Engineer: The target is a DUF4224 domain-containing protein from Betaproteobacteria, possibly just one domain of it: MSSIRINKEELIELTGKQQTSAQVKWFKQHLNINIACDAKGPILNHAIYSELLKKQYGLIPEAPNAVKRPQVILRN

The starting antibody Fv is: VH: EVQLVESGGGLVQPGGSLRLSCAASGFTSSLSTIHWVRQAPGKGLEWVAGIFYYDGSTYYADSVKGRFTISADTSKNTAYLQMNSLRAEDTAVYYCARPLLYSIGTFAYWGQGTLVTVSS VL: DIQMTQSPSSLSASVGDRVTITCRASQDIGYKYAWYQQKPGKAPKLLISWDNFLQSGVPSRFSGSGSGTDFTLTISSLQPEDFATYYCQQGRSSPFTFGQGTKVEIK

Predicted starting complex, target first:
Amino acid sequence: MSSIRINKEELIELTGKQQTSAQVKWFKQHLNINIACDAKGPILNHAIYSELLKKQYGLIPEAPNAVKRPQVILRN
Amino acid sequence: EVQLVESGGGLVQPGGSLRLSCAASGFTSSLSTIHWVRQAPGKGLEWVAGIFYYDGSTYYADSVKGRFTISADTSKNTAYLQMNSLRAEDTAVYYCARPLLYSIGTFAYWGQGTLVTVSS
Amino acid sequence: DIQMTQSPSSLSASVGDRVTITCRASQDIGYKYAWYQQKPGKAPKLLISWDNFLQSGVPSRFSGSGSGTDFTLTISSLQPEDFATYYCQQGRSSPFTFGQGTKVEIK
């Protein structure tokens, strides 16, 4: 089992849905993401999922005691 | 079946330490968070701390930052709360709690709690 | 931090009454709220979460409504087993804060 990709059993447990199309709708409805798929179903990594949740619920890790980087402001 | 069981509560003097445990069963730990929520006698609920099992990221209420440390051992499906520099106002029943997998801010599963009493 | 203010802090009602408990958030939380029931000596029990569906094993007489800053929990016909303290909670952002509770007593 890859620790990078959320596997099929984990996707079913997370969404409560067995069919890929139902899982895609679930991600849009509950997490507001348009998830891409391949032959194995939705493509989502554990790290990306964790960061999505942290951002959605205001759980952003504090920056380490390290060099600050310049802030980049992106427009349109 | 999903179950959370706390242990480690007891009586301790101000300035002392205690370590609480929360044993979890029936969960997938790779996608989940575990939280501690406390309730002082006759008072309401206060979220204390949370941890992501996947990467070990930790989060604390301001009232406990620097004194409490949440940790987890995913191989044992157990979370811990190390409480140092305890104060009388830390007296409470401590619950471990877990959200549904798609949410981390609302708690679907609760243990029965363990009482921590901080007094002289 | 988002403050949750519950009203009333206590109420007395008769079996069969319609009971409404309100909660106000200090900031817009959208629909990310929850209601909990707690009986003496027991852990809280989730009744309603942010998409306003009932949790497994929760009687249909419990319902929740609202979005933004104002939310209600309604018990359509109070039963003797509904004696408890009820808490609202915001799940929008940490720290995840609770209302101060509403104690429901039977006359």

Where does it sit?

Analyst: On a mostly helical surface including Glu13, Leu14, His30, His46, Tyr49, Leu53, Lys54 and Tyr57, with Leu59 in a loop. Unprefixed residues are the target's; H: and L: mark the antibody's heavy and light chains, each numbered sequentially. All structures and binding effects here are computed, not measured, and may be mistaken.

Engineer: What does the first round, H:Tyr54Arg + H:Ile104Phe, do?

Analyst: Predicted binding is about unchanged, so the start remains the current lead. In CDR-H2, arginine keeps tyrosine's His46 contact and trades Ala47 for a hydrogen bond to Ser3's backbone. In CDR-H3, phenylalanine keeps Tyr57 and Leu59 but loses Leu53. Gains and losses may cancel.

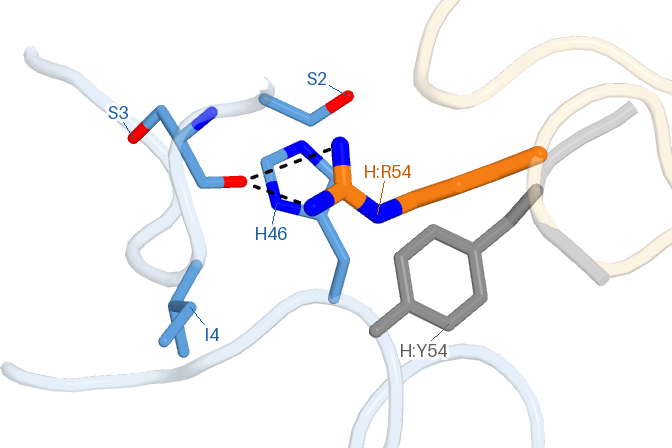
H:Tyr54Arg near Ser3 and His46, the old binder overlaid on the new pose, with the old side chain gray, the new orange and target residues blue. The close-ups each come from a single predicted structure, whose polar contacts are dashed; only those that persist from model to model count as bonds in the text.

Engineer: And H:Leu31Asp + H:Tyr54Phe + L:Ser94Ala?

Analyst: That is expected to hurt, and the variant has no reliable pose. H:Leu31, in CDR-H1, lies against Ile6, Glu10, His46 and Tyr49, where aspartate would put negative charge beside a glutamate. That seems likelier to matter than the two lost hydroxyls, especially as L:Ser94 bonds to Tyr57 through its backbone.

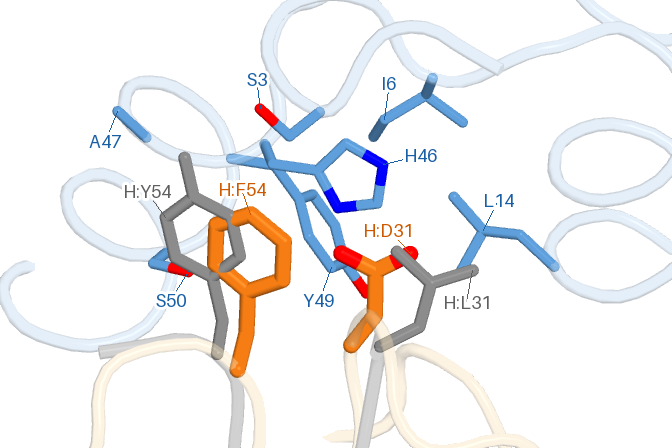
H:Leu31Asp + H:Tyr54Phe overlaid on the earlier pose, near Ile6, His46 and Tyr49.

Engineer: What about H:Ser57Lys + L:Lys32Ile + L:Phe96Tyr?

Analyst: It is predicted to bind more weakly, with its placement uncertain. H:Ser57 hydrogen-bonds to Lys54, which a lysine could repel. The other two replacements alter residues touching Tyr57, so any could contribute.

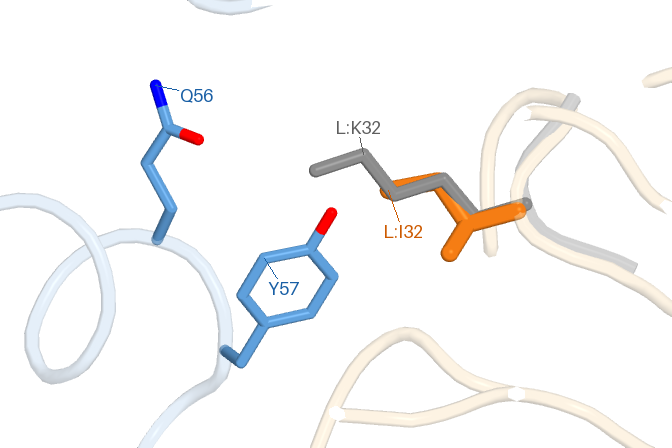
L:Lys32Ile overlaid on the earlier pose, beside Gln56 and Tyr57.

Engineer: Does H:Tyr59Asp + L:Ser93Ala help?

Analyst: It is expected to hurt. No dependable pose emerges, but aspartate is probably a poor substitute for the CDR-H2 ring covering hydrophobic Leu59. L:Ser93 only grazes Tyr57 and Gly58.

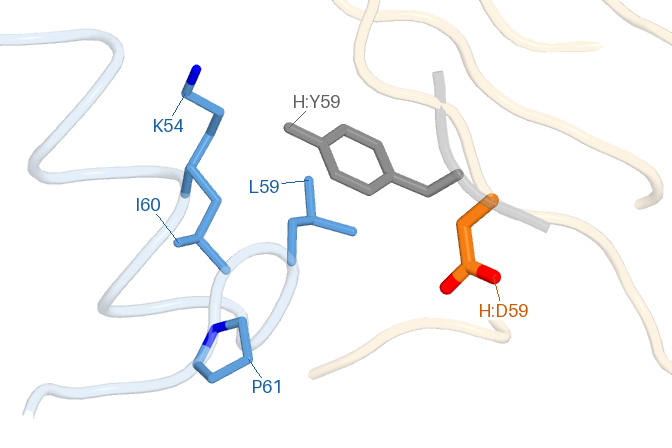
H:Tyr59Asp near Lys54 and Leu59.

Engineer: How does H:Pro99Glu fare?

Analyst: It is predicted to bind more tightly and becomes the current lead. This CDR-H3 proline makes no lasting contact, whereas glutamate hydrogen-bonds to Tyr57, plausibly accepting from its hydroxyl. The pose also shifts: H:Phe52 reaches Tyr57, and H:Leu31 and H:Tyr102's backbone gain contacts with Leu14. Meanwhile H:Leu101 loses its backbone bond to Tyr49, and H:Ile104 leaves Leu59.

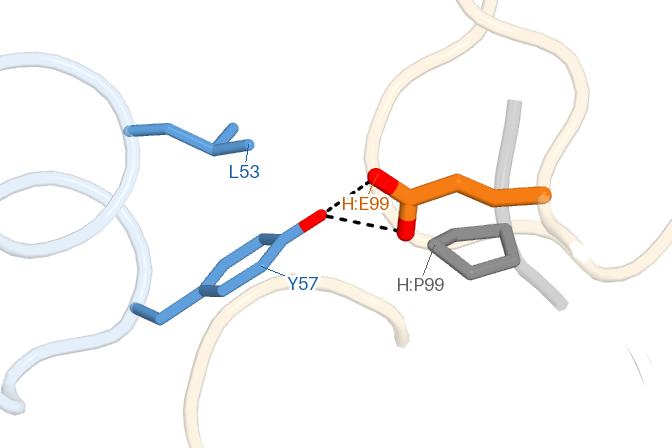
H:Pro99Glu beside Leu53 and Tyr57.

Engineer: What if that position then takes H:Glu99Val?

Analyst: The variant is predicted to bind more weakly and cannot be placed with confidence. Valine's side chain, like proline's, cannot hydrogen-bond, which supports a role for glutamate's bond to Tyr57.

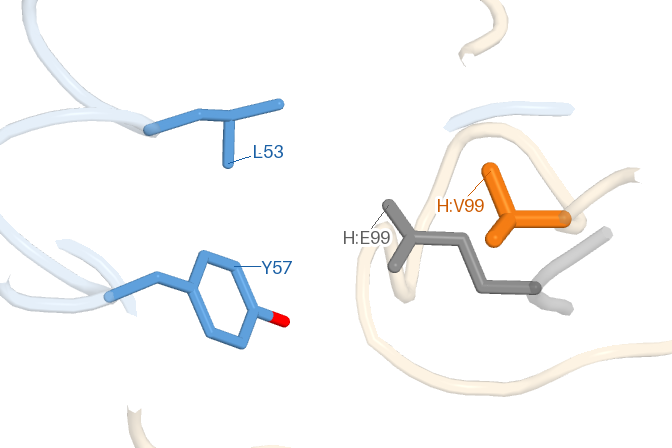
H:Glu99Val beside Leu53 and Tyr57.

Engineer: What comes of H:Tyr54Val + H:Tyr102Ser?

Analyst: The pair is expected to help, and both enter the current lead. Valine keeps His46 but gives up Ala47 and Ser50. In CDR-H3, serine keeps the Thr15 contact and the backbone bond to Leu14, losing Gly16 and Trp26. H:Glu99 now also rests against Tyr57. Smaller side chains may allow closer seating, though the contacts don't clearly explain the gain.

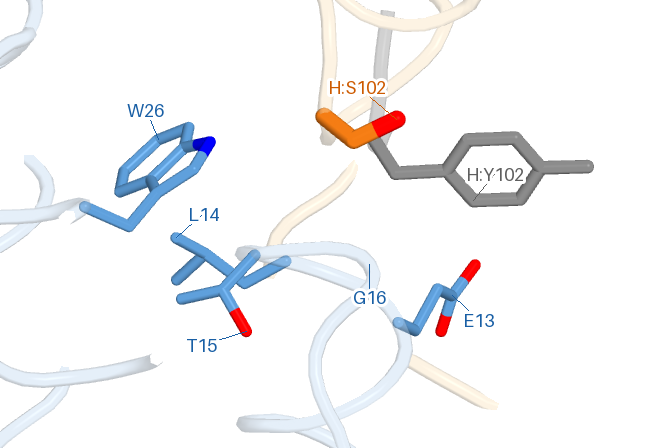
H:Tyr102Ser near Leu14, Thr15 and Trp26.

Engineer: And H:Ser30Lys + H:Leu101Arg?

Analyst: Predicted binding is much weaker. Lysine loses the CDR-H1 serine's hydrogen bond to His46. Arginine keeps leucine's Glu13 contact and adds Leu14, but H:Arg98 loses its salt bridge with Glu13, and L:Tyr31 its bond to His30. Adding positive charge near Glu13 seems to bring no net reward.

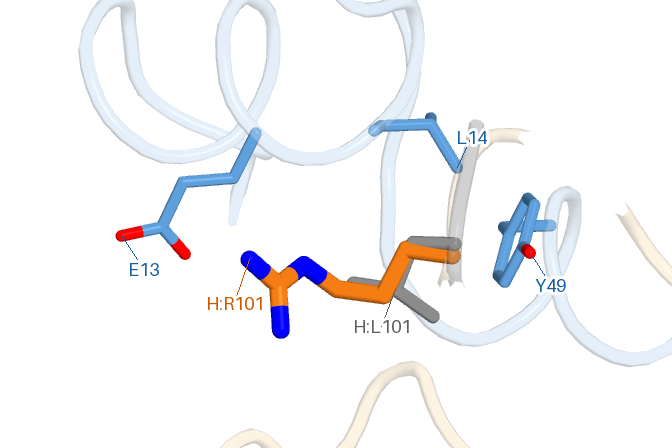
H:Leu101Arg near Glu13, Leu14 and Tyr49.

Engineer: What about H:Leu31Ile + H:Val54Tyr + L:Tyr31Asn?

Analyst: These are expected to hurt. Isoleucine keeps Leu14 but loses Ile6, Glu10, His46 and Tyr49, perhaps because it branches closer to the backbone. In CDR-L1, the shorter asparagine loses tyrosine's hydrogen bonds to His30 and Gln29's backbone. The restored H:Tyr54 touches His46, just as valine does.

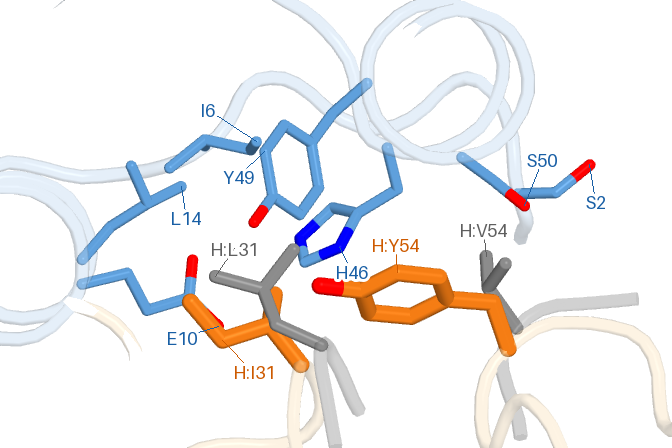
H:Leu31Ile + H:Val54Tyr near Leu14, His46 and Tyr49.

Engineer: How about H:Phe52Leu + H:Leu101Arg?

Analyst: This pair is predicted to bind far more weakly. The CDR-H2 phenylalanine spans Leu53, Lys54, Tyr57 and Leu59; the smaller leucine reaches only Leu53 and Tyr57. Arginine bonds to Glu13's backbone, but neighboring H:Ser102 loses Leu14 and Thr15. Either replacement could be responsible.

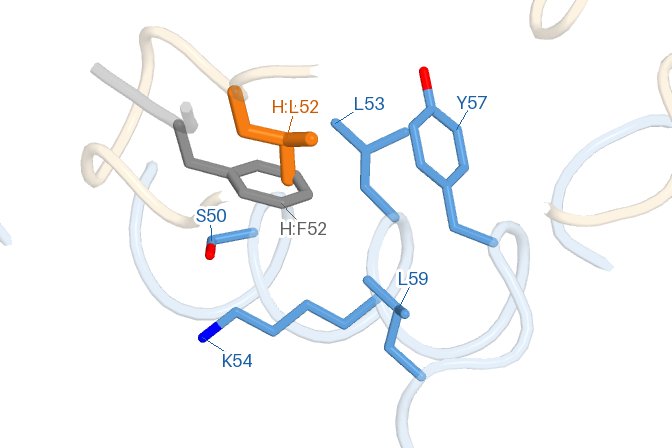
H:Phe52Leu near Leu53, Lys54, Tyr57 and Leu59.

Engineer: What does H:Asp55Ile + H:Ser102Gly + L:Gly30Glu do?

Analyst: It is expected to hurt badly, leaving no trustworthy pose. Isoleucine cannot reproduce H:Asp55's salt bridge with Lys54 or hydrogen bond to Ser50. Glycine may loosen CDR-H3 where its backbone meets Leu14. L:Gly30 has no stable contact to lose.

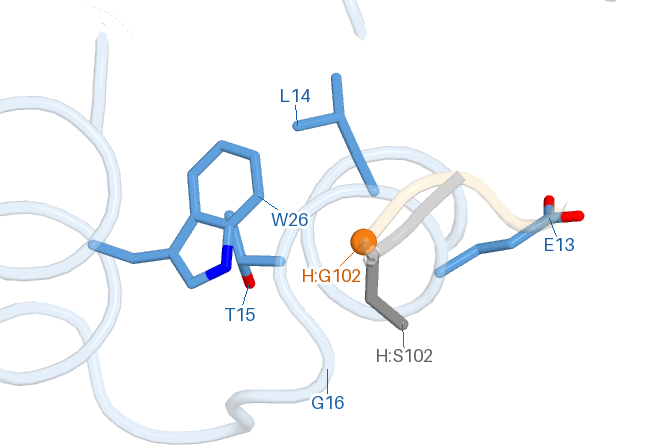
H:Ser102Gly overlaid on the earlier pose, near Leu14 and Thr15.

Engineer: And H:Ile104Leu + L:Gly30Pro + L:Ser93Leu?

Analyst: Tighter binding is predicted, and all three join the current lead. H:Leu104 keeps Leu53 and exchanges Gln56 and Tyr57 for Leu14, bridging two hydrophobic side chains. In CDR-L3, L:Leu93 lies against Tyr57, which serine only brushes. Proline makes no steady contact but might stiffen CDR-L1. H:Leu31 and H:Val54 also gain contacts with Tyr49. No single replacement can take the credit.

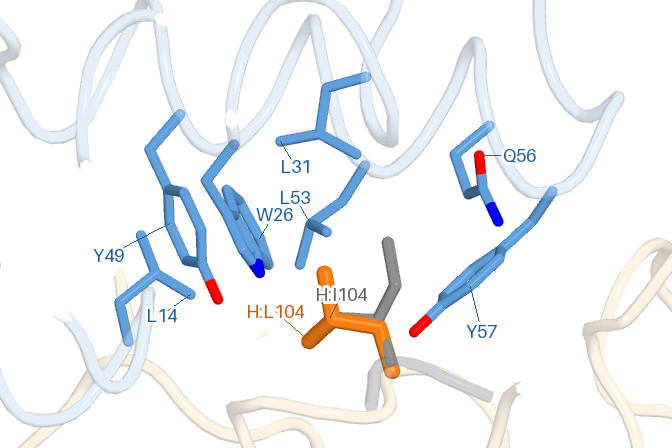
H:Ile104Leu among Leu14, Trp26, Leu53 and Tyr57.

Engineer: What happens with H:Ser29Phe + L:Leu93Ser + L:Ser94Phe?

Analyst: The design is predicted to bind much more weakly. Returning to L:Ser93 gives up most of leucine's contact with Tyr57. L:Phe94 touches Tyr57 and Leu59 but lacks the backbone bond, and H:Phe29 finds no steady partner. H:Leu104 also leaves Leu14, and L:Tyr31 leaves His30, so the added rings do not seem to compensate.

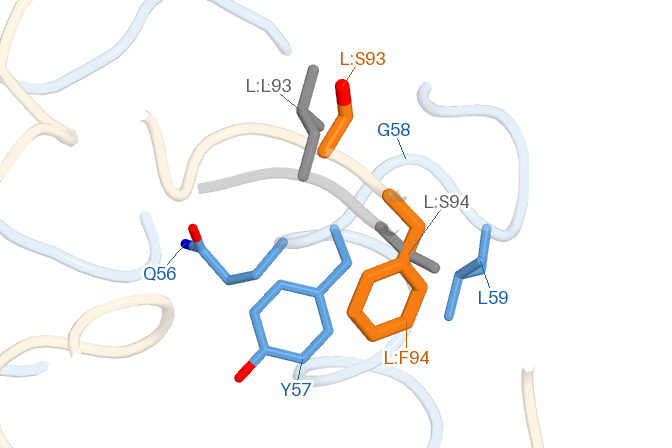
L:Ser94Phe + L:Leu93Ser near Tyr57, Gly58 and Leu59.

Engineer: And H:Ser30Lys + H:Leu101Arg + L:Ser94Phe?

Analyst: That is expected to hurt considerably. H:Lys30 makes no stable contact, while L:Phe94 adds ring contact with Tyr57 and keeps the backbone bond. H:Arg101 gains hydrogen bonds with Glu13 and Trp26 but leaves Leu14, as does H:Leu104. Arginine here accompanies a large predicted loss in three rounds, making it suspect, though it never appears alone.

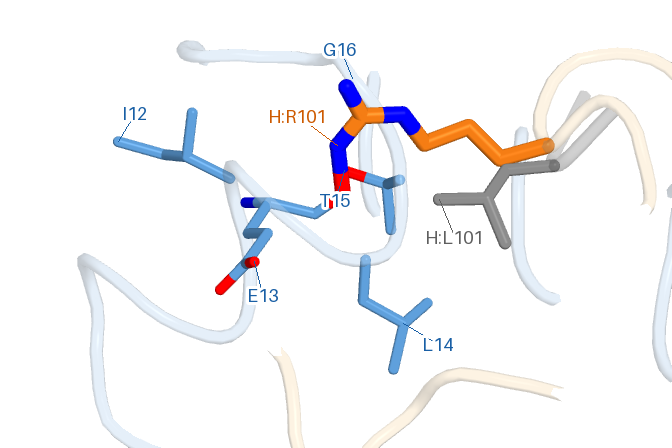
H:Leu101Arg near Glu13, Leu14 and Gly16, the old binder overlaid on the new pose.

Engineer: What about H:Tyr59Lys alone?

Analyst: It is predicted to bind far more weakly, and its pose is unresolved. The tyrosine covers Tyr57 and Leu59 in the current lead. Together with the aspartate result, this suggests that neither charge can replace a ring here.

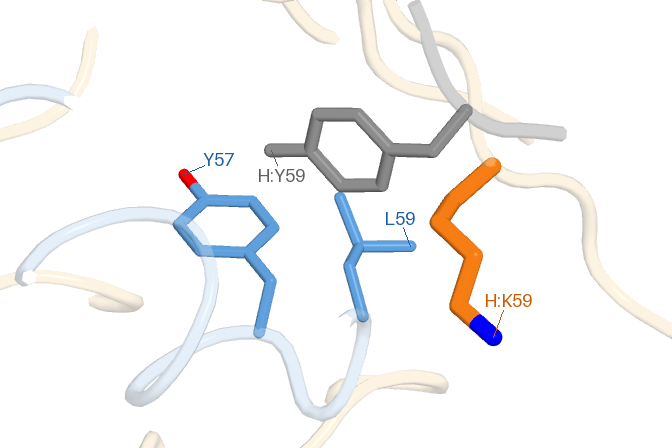
H:Tyr59Lys beside Tyr57 and Leu59.

Engineer: And L:Phe96Tyr by itself?

Analyst: That one added hydroxyl is expected to hurt badly. Either CDR-L3 ring touches Tyr57, but with tyrosine H:Gly105 loses its backbone bond to Tyr57, L:Arg92 its bond to Gln56's backbone, and H:Leu104 its Leu14 contact. The hydroxyl may crowd a closely fitted spot.

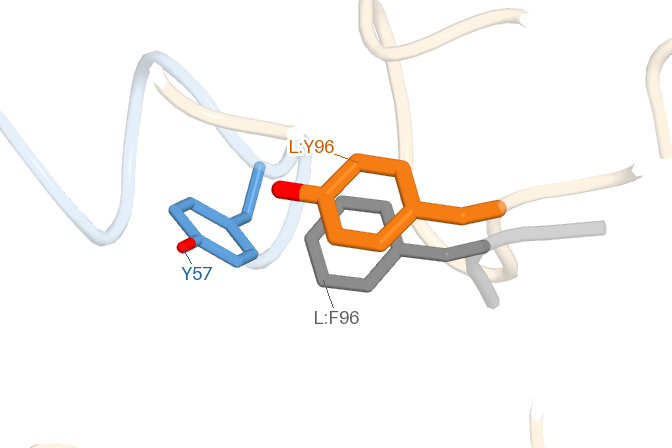
L:Phe96Tyr beside Tyr57.

Engineer: How does H:Leu104Pro + L:Phe53Lys + L:Ser94Phe fare?

Analyst: Weaker binding is predicted. Proline keeps Leu53 but is probably too compact to reach Leu14 as well. Neither residue at L:53, in CDR-L2, steadily touches the target. L:Phe94 again adds contact with Tyr57, while H:Leu31 loses its backbone bond to Tyr49 and H:Asp55 its bond to Ser50.

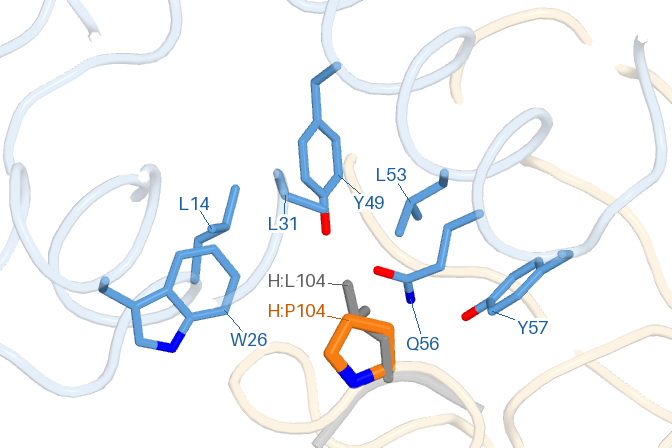
H:Leu104Pro near Leu14, Trp26 and Leu53.

Engineer: What about H:Ser57Glu + H:Tyr59Phe + H:Gly105Leu?

Analyst: The combination is predicted to bind much more weakly. Glutamate turns serine's hydrogen bond with Lys54 into a salt bridge, and phenylalanine preserves tyrosine's contacts. But H:Leu105 presses against Tyr57 in place of glycine's backbone bond, and the pose shifts, losing contacts with Leu14, His30 and Tyr49. Crowding at H:105 is a plausible cause.

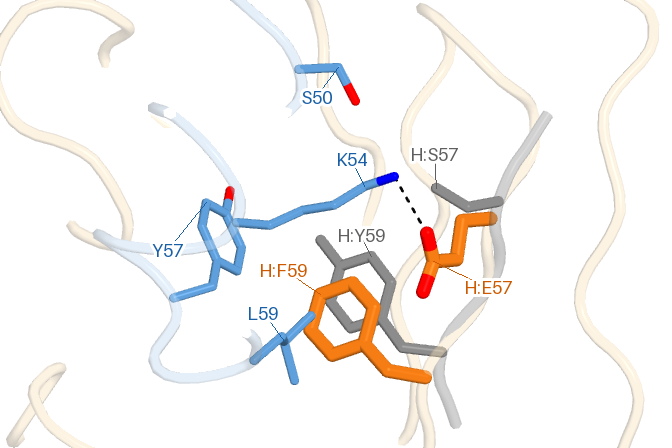
H:Tyr59Phe + H:Ser57Glu near Lys54, Tyr57 and Leu59.

Engineer: Which design comes out best overall?

Analyst: The one carrying H:Tyr54Val + H:Pro99Glu + H:Tyr102Ser + H:Ile104Leu + L:Gly30Pro + L:Ser93Leu. It is predicted to bind far more tightly than the start, with moderate confidence in its interface: VH: EVQLVESGGGLVQPGGSLRLSCAASGFTSSLSTIHWVRQAPGKGLEWVAGIFYVDGSTYYADSVKGRFTISADTSKNTAYLQMNSLRAEDTAVYYCARELLSSLGTFAYWGQGTLVTVSS VL: DIQMTQSPSSLSASVGDRVTITCRASQDIPYKYAWYQQKPGKAPKLLISWDNFLQSGVPSRFSGSGSGTDFTLTISSLQPEDFATYYCQQGRLSPFTFGQGTKVEIK

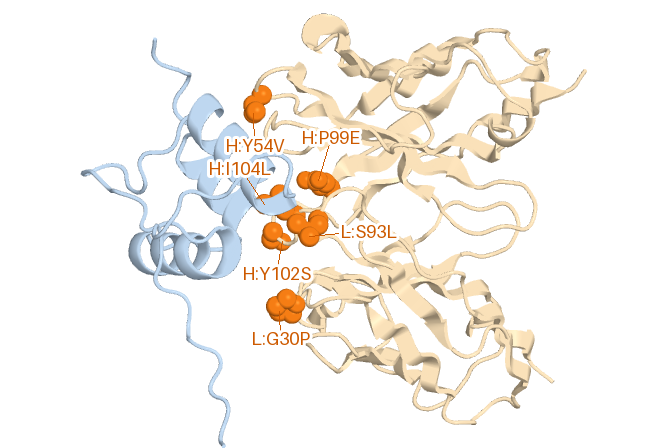
The final complex, with the target pale blue, the binder pale orange and side chains differing from the start as orange spheres.

Engineer: So what does this target want from a binder?

Analyst: The predictions favor a close fit around Tyr57: hydrogen bonds from H:Glu99 and the backbones of H:Gly105 and L:Ser94, with hydrophobic cover from H:Phe52, H:Tyr59, L:Leu93 and L:Phe96. They favor leucines at H:31, H:101 and H:104 around Leu14, and compact residues at H:54 and H:102. H:Asp55 and H:Ser57 supply polar partners for Lys54, while L:Tyr31 and L:Trp50 meet His30.

The clearest things to avoid are valine at H:99, lysine at H:59 and tyrosine at L:96, each expected to hurt on its own. Arginine at H:101, phenylalanine at L:94 and bulk at H:105 also look unfavorable, though that evidence comes only from combined replacements.